A binder for this nucleotidyltransferase domain protein faces a chemically mixed site, with basic, acidic and hydrophobic side chains close together. Covering a greasy patch is generally favorable, but stripping water from a nearby charge is costly unless a partner takes its place.

All structures and binding outcomes here are computed, not measured.

Target sequence: MKMHSQEQIQTITKEIVDEVIQLLQENVYKIVLYGSYARGDFTKESDIDVLILLNCDKEQVMKYRKQISRLSSRIGLKNDVEVSLLLRDRETFEKQGDTLPFYKNVKKEGVALYE

Starting minibinder, 88 residues: MVEKYKKIAEKLKKRVEKLIELFNKNKNKFTEEQKKEVEKILKEIKEKLFKFEDVLDNKEEFTDKQYDDFNEAMQDFKELLHYVESKR

Predicted complex (target, then binder):
Amino acid sequence: MKMHSQEQIQTITKEIVDEVIQLLQENVYKIVLYGSYARGDFTKESDIDVLILLNCDKEQVMKYRKQISRLSSRIGLKNDVEVSLLLRDRETFEKQGDTLPFYKNVKKEGVALYE
Amino acid sequence: MVEKYKKIAEKLKKRVEKLIELFNKNKNKFTEEQKKEVEKILKEIKEKLFKFEDVLDNKEEFTDKQYDDFNEAMQDFKELLHYVESKR
């Protein structure tokens, strides 16, 4: 895989945000970059990790999972990078954000791409 | 296109093996119910990966369903990785 410049990463993350908003519209509460790209310690093998928080409940989140999986693969293939898009309902993130290590790390190191 | 998906599938296979190693190293941090659930999800991921690899090896075009099943396995893997990492 090719090492992407900071400018290329910004273009890819903007594409992710635009496509997610187009797909999910008013259901999107927040989009957060996390992991190595948020920290700045990514390598050629690193995924672009993005958390998408939705205003809908867990059941509605599950309905969008297939569409988001297809979107992540399309953008990743187009840009020669692996893209990981995780969907979560806002309520679960807020209730568990201070107790589960994953959500703590996202709150600590995450970079808001859309809010 | 088939060649890119072969590389993606091969990468996922290696990452699943590393996740299994991480899980086994940290088994004492899981309840019996949690271990059973992790093992179930790993089995499902491996089955979907095996099926997709079989399609790619025969050089057939894959259907939307086969594509979706593979993408679902990738998503399941990412979620499981985060869960297991949270326990170490």
């Amino acid at each position: 895989m090719k090492m992407h410049s900071q400018e290329q990463i910004q273009t890819i993350t903007k594409e992710i945000v635009d496509e997610v908003i187009q797909l999910l519209q008013e259901n999107v509460y927040k989009i957060v970059l996390y992991g190595s790209y948020a920290r700045g310690d990514f390598t050629k093998e690193s995924d672009i990790d993005v958390l998408i928080l939705l205003n809908c409940d867990k059941e509605q989140v599950m309905k969008y999972r297939k569409q988001i999986s297809r979107l992540s693969s399309r953008i990743g293939l187009k840009n020669d990078v692996e893209v990981s898009l995780l969907l979560r309902d806002r309520e679960t993130f807020e209730k568990q954000g201070d107790t589960l290590p994953f959500y703590k790390n996202v709150k600590k190191e995450g970079v808001a791409l859309y809010e | 296109m088939v060649e890119k998906y072969k590389k993606i599938a091969e990468k996922l296979k290696k990452r699943v093996e590393k996740l299994i190693e991480l899980f086994n190293k940290n088994k004492n941090k899981f309840t019996e119910e949690q271990k059973k659930e992790v093992e179930k999800i790993l089995k499902e991921i491996k089955e979907k990966l095996f099926k997709f690899e079989d399609v790619l090896d025969n050089k057939e075009e894959f259907t939307d369903k086969q594509y979706d099943d593979f993408n679902e396995a990738m998503q399941d893997f990412k979620e499981l990785l985060h869960y297991v990492e949270s326990k170490r």

Each trial mutates the parent, meaning the best design so far. Residues belong to the binder unless marked as the target's.

## Trial 1

Q: Y67K+K78A changes helix 3 of the starting design, which has no reliable docking position. Is there any predicted binding penalty?

A: Yes, a penalty. The variant cannot be placed reliably either, so contacts offer no explanation. The parent stays.

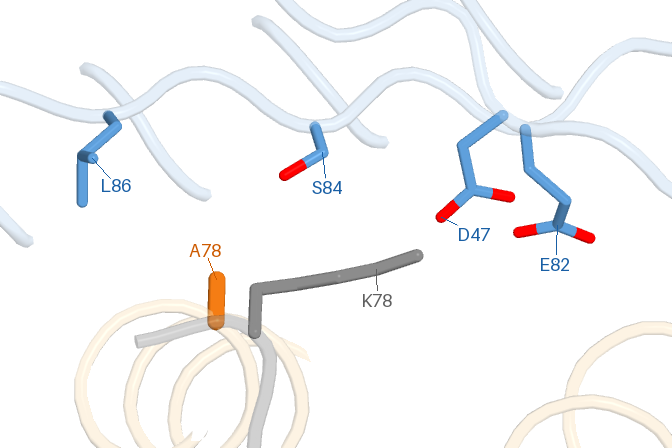
K78A is shown with target Asp47, Glu82, Ser84 and Leu86 (old side chain gray, new orange, target residues blue). Dashes in these pictures mark polar contacts in a single prediction; some don't hold up in repeat predictions, and the text doesn't count them.

## Trial 2

Q: K11L+L12Y+S86A alters two positions in helix 1 and one in helix 3, none with established contacts. True or false: predicted binding is weaker than the parent's.

A: False; it is tighter, and this variant becomes the parent. A defined pose appears, with Leu11 against target Glu82, Tyr12 hydrogen-bonded to that glutamate, and Ala86 grazing target Pro101. The helix 1 contacts may anchor it, though no mutation is tested alone.

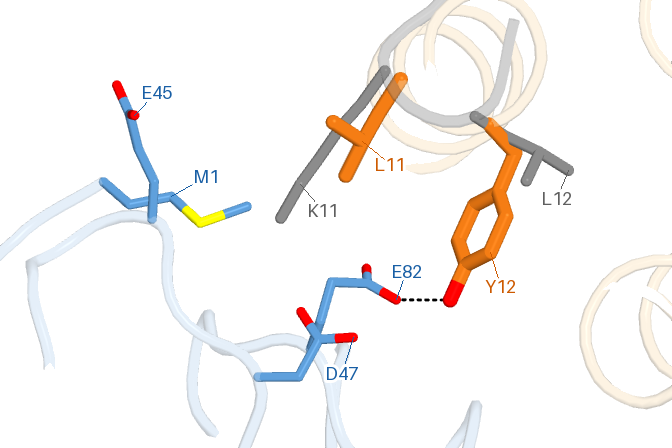
K11L+L12Y is shown with target Met1, Glu45, Asp47 and Glu82.

## Trial 3

Q: Tyr12 hydrogen-bonds to target Glu82. In helix 3, Glu72 grazes target Arg65, and Glu79 forms salt bridges with target Arg65 and Arg88. Up, down, or flat: predicted binding after Y12L+E72D+E79W?

A: Far down, with no dependable pose. Losing the hydrogen bond and salt bridges plausibly contributes.

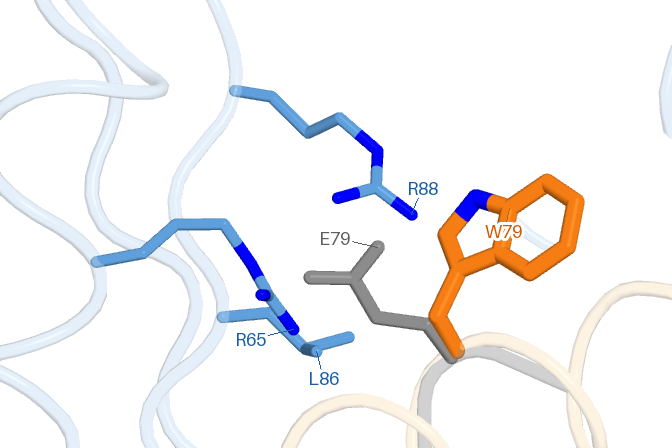
E79W is shown with target Arg65, Leu86 and Arg88.

## Trial 4

Q: E72N puts a shorter, neutral amide where Glu72 brushes target Arg65. Any predicted penalty?

A: Yes, a large one, and the docking becomes uncertain. So faint a contact does not explain the loss.

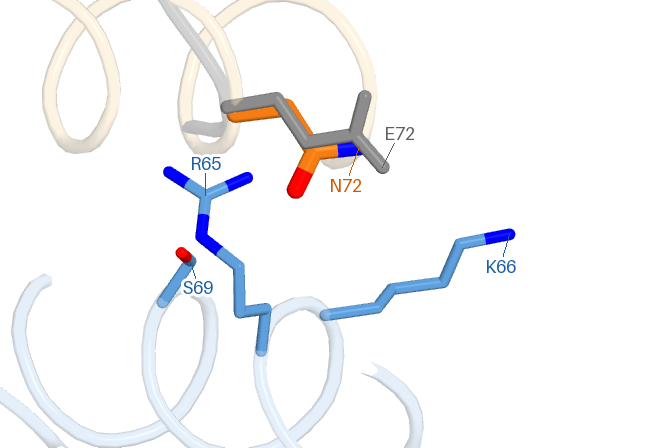
E72N is shown with target Arg65, Lys66 and Ser69.

## Trial 5

Q: In helix 1, Lys4 rests on target Leu77, Tyr12 bonds to target Glu82, and Asn26 has no lasting partner. True or false: K4Q+Y12L+N26H weakens predicted binding.

A: True, greatly, and no clear pose remains. Y12L is shared with trial 3, making it a suspect, but it never appears alone.

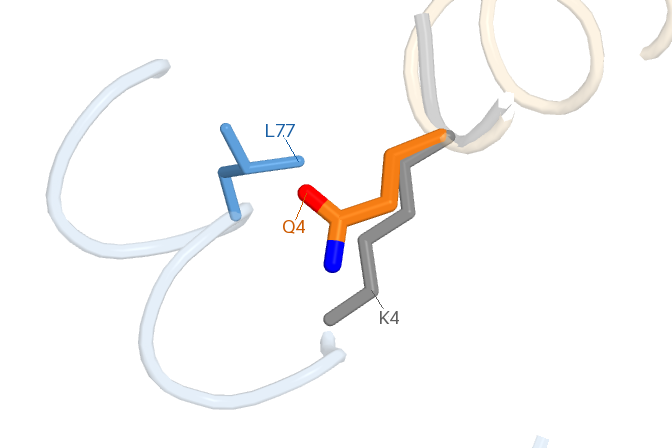
K4Q is shown with target Leu77.

## Trial 6

Q: D64A+E79D removes a helix 3 acid paired with target Arg70 and shortens the one paired with target Arg65 and Arg88. Is predicted binding up, down, or flat?

A: Sharply down, without a reliable pose. Aspartate keeps the charge at 79, so reach may matter, although losing Asp64 could also be responsible.

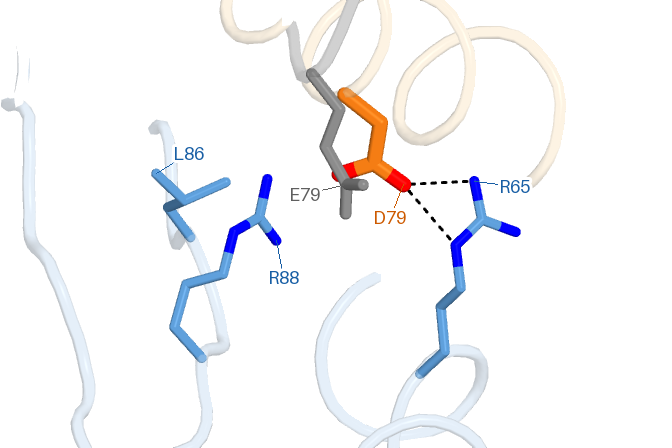
E79D is shown with target Arg65, Leu86 and Arg88.

## Trial 7

Q: Along helix 3, Asp68 touches target Lys66 and pairs with target Arg70, while Glu79 bridges its two arginines. His82 hydrogen-bonds to target Tyr34 and lies against target Leu86 and Phe102. Any predicted penalty from D68N+E79T+H82A?

A: Yes, a heavy one, leaving the pose unresolved. Removing two charges and a ring together probably strips away too much interface.

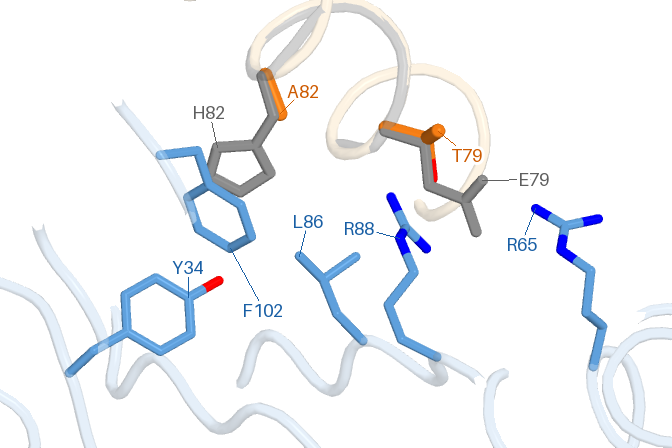
E79T+H82A is shown with target Tyr34, Arg65, Leu86, Arg88 and Phe102.

## Trial 8

Q: H82I replaces the histidine touching target Tyr34, Leu86 and Phe102 with a branched hydrocarbon. True or false: the variant is predicted to bind less tightly.

A: False; modelled binding is far tighter, and H82I is carried forward. Ile82 gives up target Tyr34 but keeps target Leu86 and Phe102, which likely suit a nonpolar neighbor better. Lys78 gains a salt bridge to target Asp49 and Ala86 settles against target Pro101, while Asp64 and Tyr67 lose their hold on target Arg70.

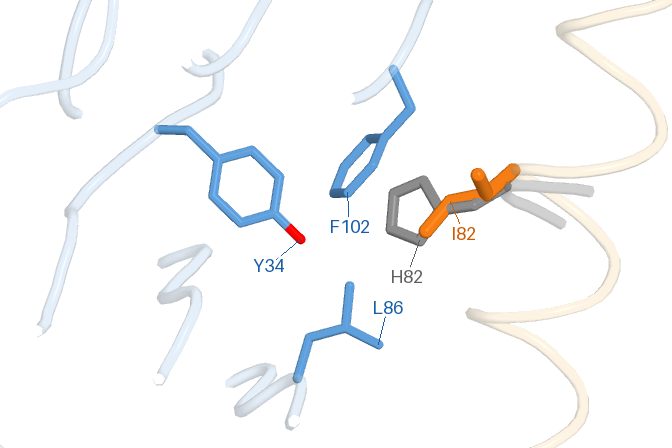
H82I is shown with target Tyr34, Leu86 and Phe102.

## Trial 9

Q: K78Q neutralizes the helix 3 lysine now paired with target Asp49. Up, down, or flat for predicted binding?

A: Down. Gln78 only skims target Tyr34, Ser84 and Phe102, and the binder shifts, losing helix 1 packing on target Leu77 and Glu82. The salt bridge seems worth more than the polar contacts gained elsewhere.

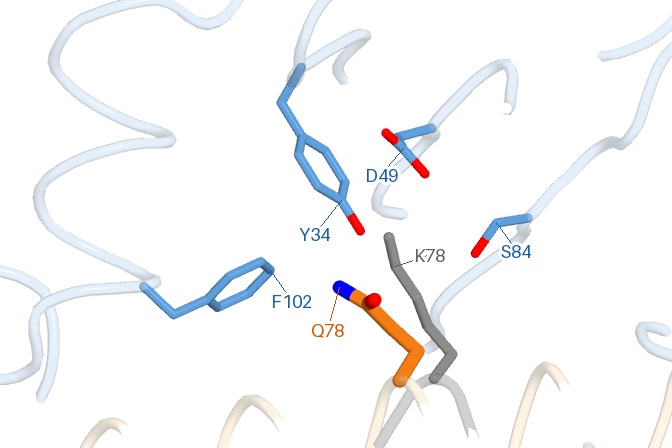
K78Q is shown with target Tyr34, Asp49, Ser84 and Phe102.

## Trial 10

Q: Asp68 contacts target Lys66 and Arg70, and Ile82 contacts target Leu86 and Phe102. Does D68K+I82R carry a predicted penalty?

A: Yes, a severe one, with no trustworthy pose. Lysine probably repels its basic neighbors and arginine brings charge to a hydrophobic patch, but their effects cannot be separated.

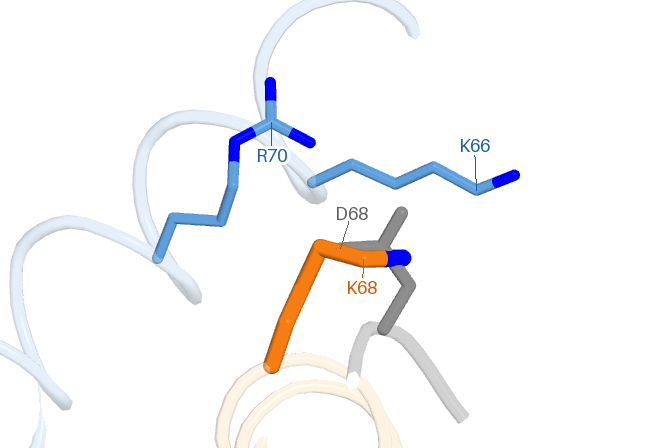
D68K is shown with target Lys66 and Arg70.

## Trial 11

Q: Asp68 pairs with target Arg70, while Glu79 now lies on target Leu86 and pairs with target Arg88. True or false: D68S+E79Q loosens predicted binding.

A: True, by a wide margin. In a different pose, Ser68 grazes target Ser73 and Gln79 hydrogen-bonds to the backbone of target Leu87. These neutral contacts apparently cannot replace the salt bridges.

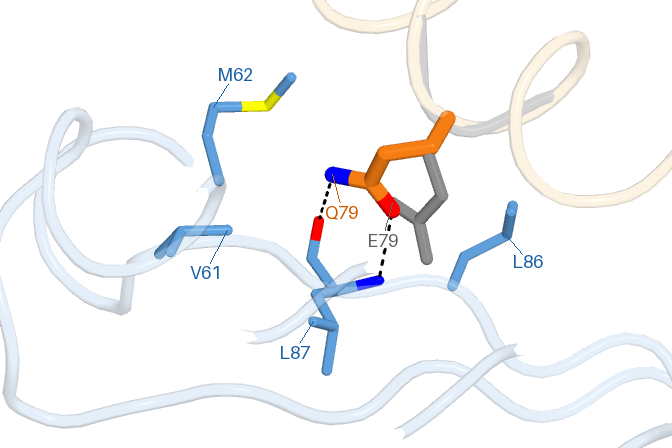
E79Q is shown with target Val61, Met62, Leu86 and Leu87.

## Trial 12

Q: D68Q alone swaps the acid beside target Lys66 and Arg70 for an amide. Does predicted binding go up, go down, or stay flat?

A: Roughly flat, so the parent stays. The binder shifts, bringing Gln68 against target Ser73, while Lys4 and Tyr5 leave target Leu77 for target Asp80. Their new polar bonds may offset the lost salt bridge.

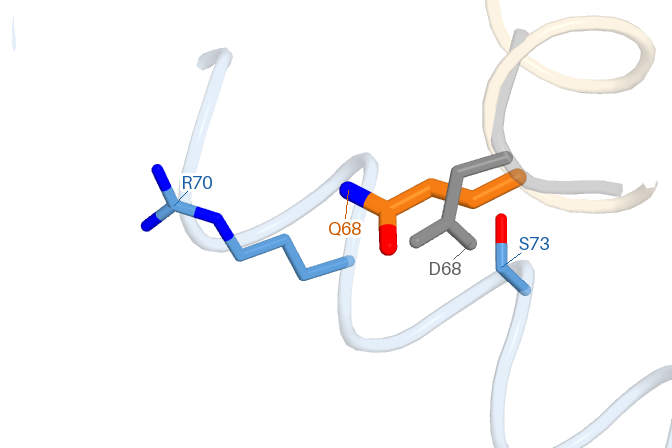
D68Q is shown with target Arg70 and Ser73.

## Trial 13

Q: Arg15, in helix 1, pairs with target Asp47 and hydrogen-bonds to the backbone of target Glu45. Any predicted penalty from R15H?

A: Yes, a large one. His15 finds no stable partner, the pose moves, and Tyr12 loses its bond to target Glu82. Shorter and mostly uncharged, histidine likely cannot hold this acidic loop.

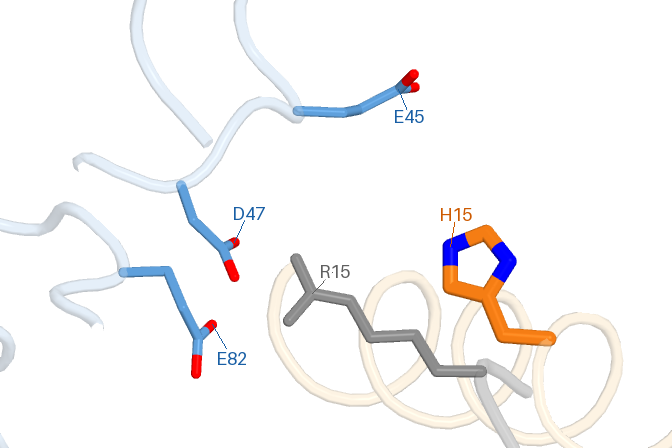
R15H is shown with target Glu45, Asp47 and Glu82.

## Trial 14

Q: E72W places a bulky ring where Glu72 lightly touches target Arg65. True or false: predicted affinity falls.

A: True, steeply, and the binder has no convincing placement. Crowding is possible, but the much smaller asparagine also fares badly here, so the cause remains unclear.

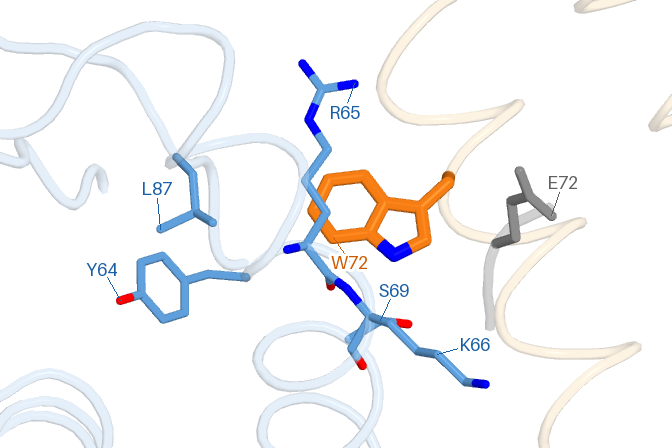
E72W is shown with target Arg65, Lys66, Ser69 and Leu87.

## Trial 15

Q: In helix 3, Asn71 sits against target Ser69 and hydrogen-bonds to target Ser73, while Glu79 engages target Leu86 and Arg88. Up, down, or flat: predicted binding after N71S+E79S?

A: Far down. The pose shifts, and both serines make only glancing contact with the former partners. They are probably too short, and Ser79 also lacks the charge.

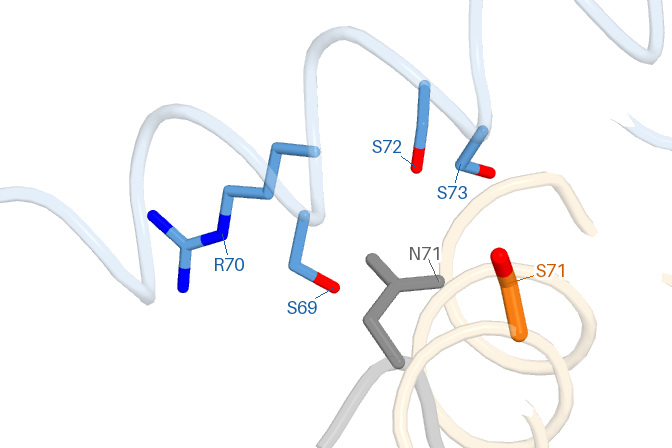
N71S is shown with target Ser69, Arg70, Ser72 and Ser73.

## Trial 16

Q: Ile8, in helix 1, brushes target Leu77 and Glu82. Gln75, in helix 3, leans on target Arg65 and hydrogen-bonds to the backbone of target Leu85. Any predicted penalty from I8T+Q75Y?

A: None; it is a bonus, and this becomes the parent. Thr8 hydrogen-bonds to target Glu82, which Tyr12 releases. Tyr75 packs against target Arg65 and Leu86 and bonds to the backbone of target Leu87, while Glu72 gains a salt bridge to target Arg65. The threonine hydroxyl, the broader ring, or both may account for the gain.

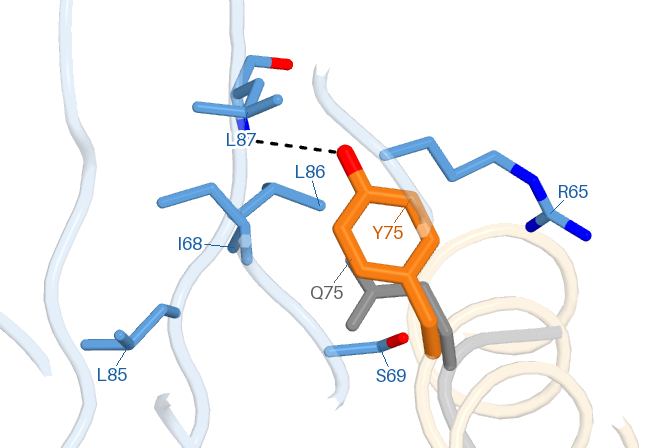
Q75Y is shown with target Arg65, Leu85, Leu86 and Leu87.

## Trial 17

Q: Glu72 now lies against target Arg65 and Lys66, pairing with the arginine. True or false: E72A weakens predicted binding.

A: False; it is roughly equal, and the parent stays. Ala72 scarcely reaches target Ser69, but Glu79 picks up target Arg65, perhaps compensating. In this parent, the charge at 72 appears dispensable.

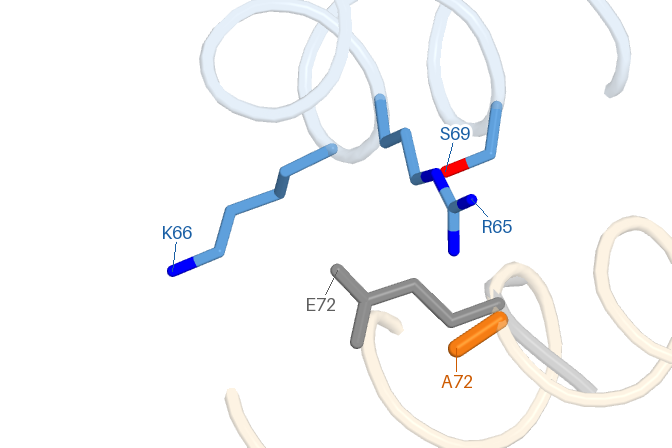
E72A is shown with target Arg65, Lys66 and Ser69.

## Trial 18

Q: Asp68 now forms salt bridges with both target Lys66 and Arg70. Up, down, or flat: predicted binding after D68Q in this parent?

A: Far down, unlike trial 12. Gln68 again meets target Ser73, but the shift now breaks Thr8's bond to target Glu82 and brings Lys7 near target Lys44, a like charge. The same mutation likely costs more because this parent has more to lose.

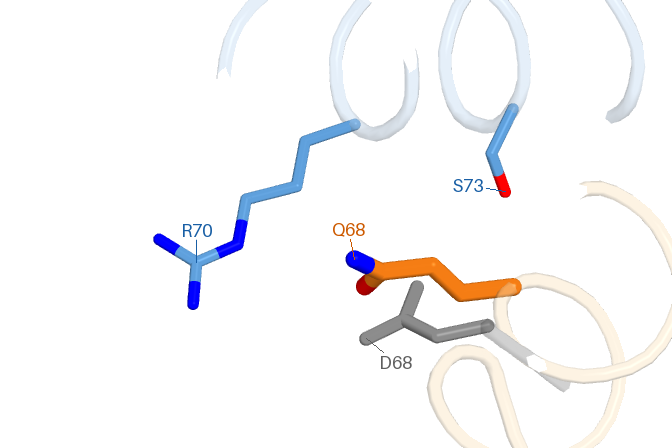
D68Q is shown with target Arg70 and Ser73.

## Trial 19

Q: Asp64 grazes target Arg70, Glu72 pairs with target Arg65, and Lys78 touches target Tyr34 while pairing with target Asp49. Any predicted penalty from D64V+E72R+K78R?

A: Yes, a large one. In a shifted pose, Val64 meets target Leu77 and Arg78 bridges target Asp47 and Asp49, but Arg72 sits near target Lys66 and Arg70. That repulsion, with the loss of Thr8's hydrogen bond, may outweigh the gains.

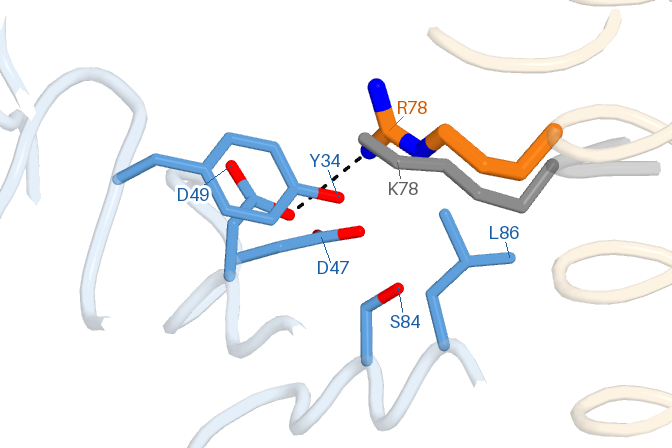
K78R is shown with target Tyr34, Asp47 and Asp49.

## What this target wants

The best design comes from trial 16 and carries I8T+K11L+L12Y+Q75Y+H82I+S86A. It is predicted to bind far better than the start, through a confidently modelled interface.

Final sequence: MVEKYKKTAELYKKRVEKLIELFNKNKNKFTEEQKKEVEKILKEIKEKLFKFEDVLDNKEEFTDKQYDDFNEAMYDFKELLIYVEAKR

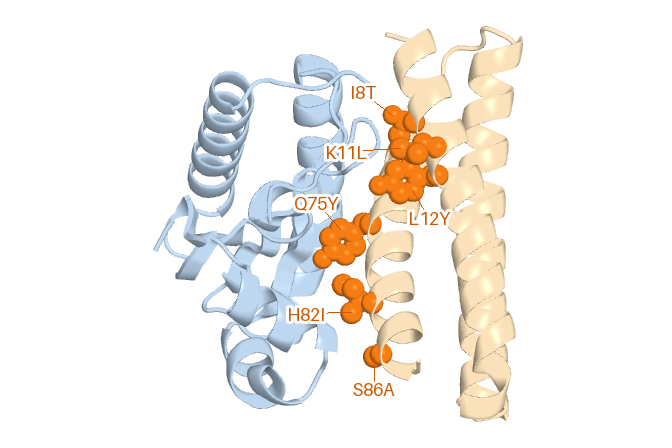
The final complex is shown with the target pale blue, the binder pale orange, and side chains that differ from the start as orange spheres.

Along helix 3, the predictions favor acids facing the target's basic residues: Asp68 for target Lys66 and Arg70, Asp76 (never varied) for target Arg65, and Glu79 (never varied alone) for target Arg88. They also favor nonpolar Ile82 on target Phe102 and positive Lys78 at target Asp49. Aromatic Tyr75 over target Leu86 and the Asn71 amide at target Ser73 are supported only by combined mutations.

In helix 1, the predictions favor the long, positive Arg15 at target Asp47, with a hydroxyl at 8 and a hydrophobe at 11 meeting target Glu82.

They argue against positive charges facing the target's basic helix, a charge at 82, and shortening the side chains that reach polar partners. Position 72 tolerates alanine in the final design but rejects asparagine and tryptophan in earlier parents, and D68Q suggests that any tolerated mutation needs rechecking when the parent changes.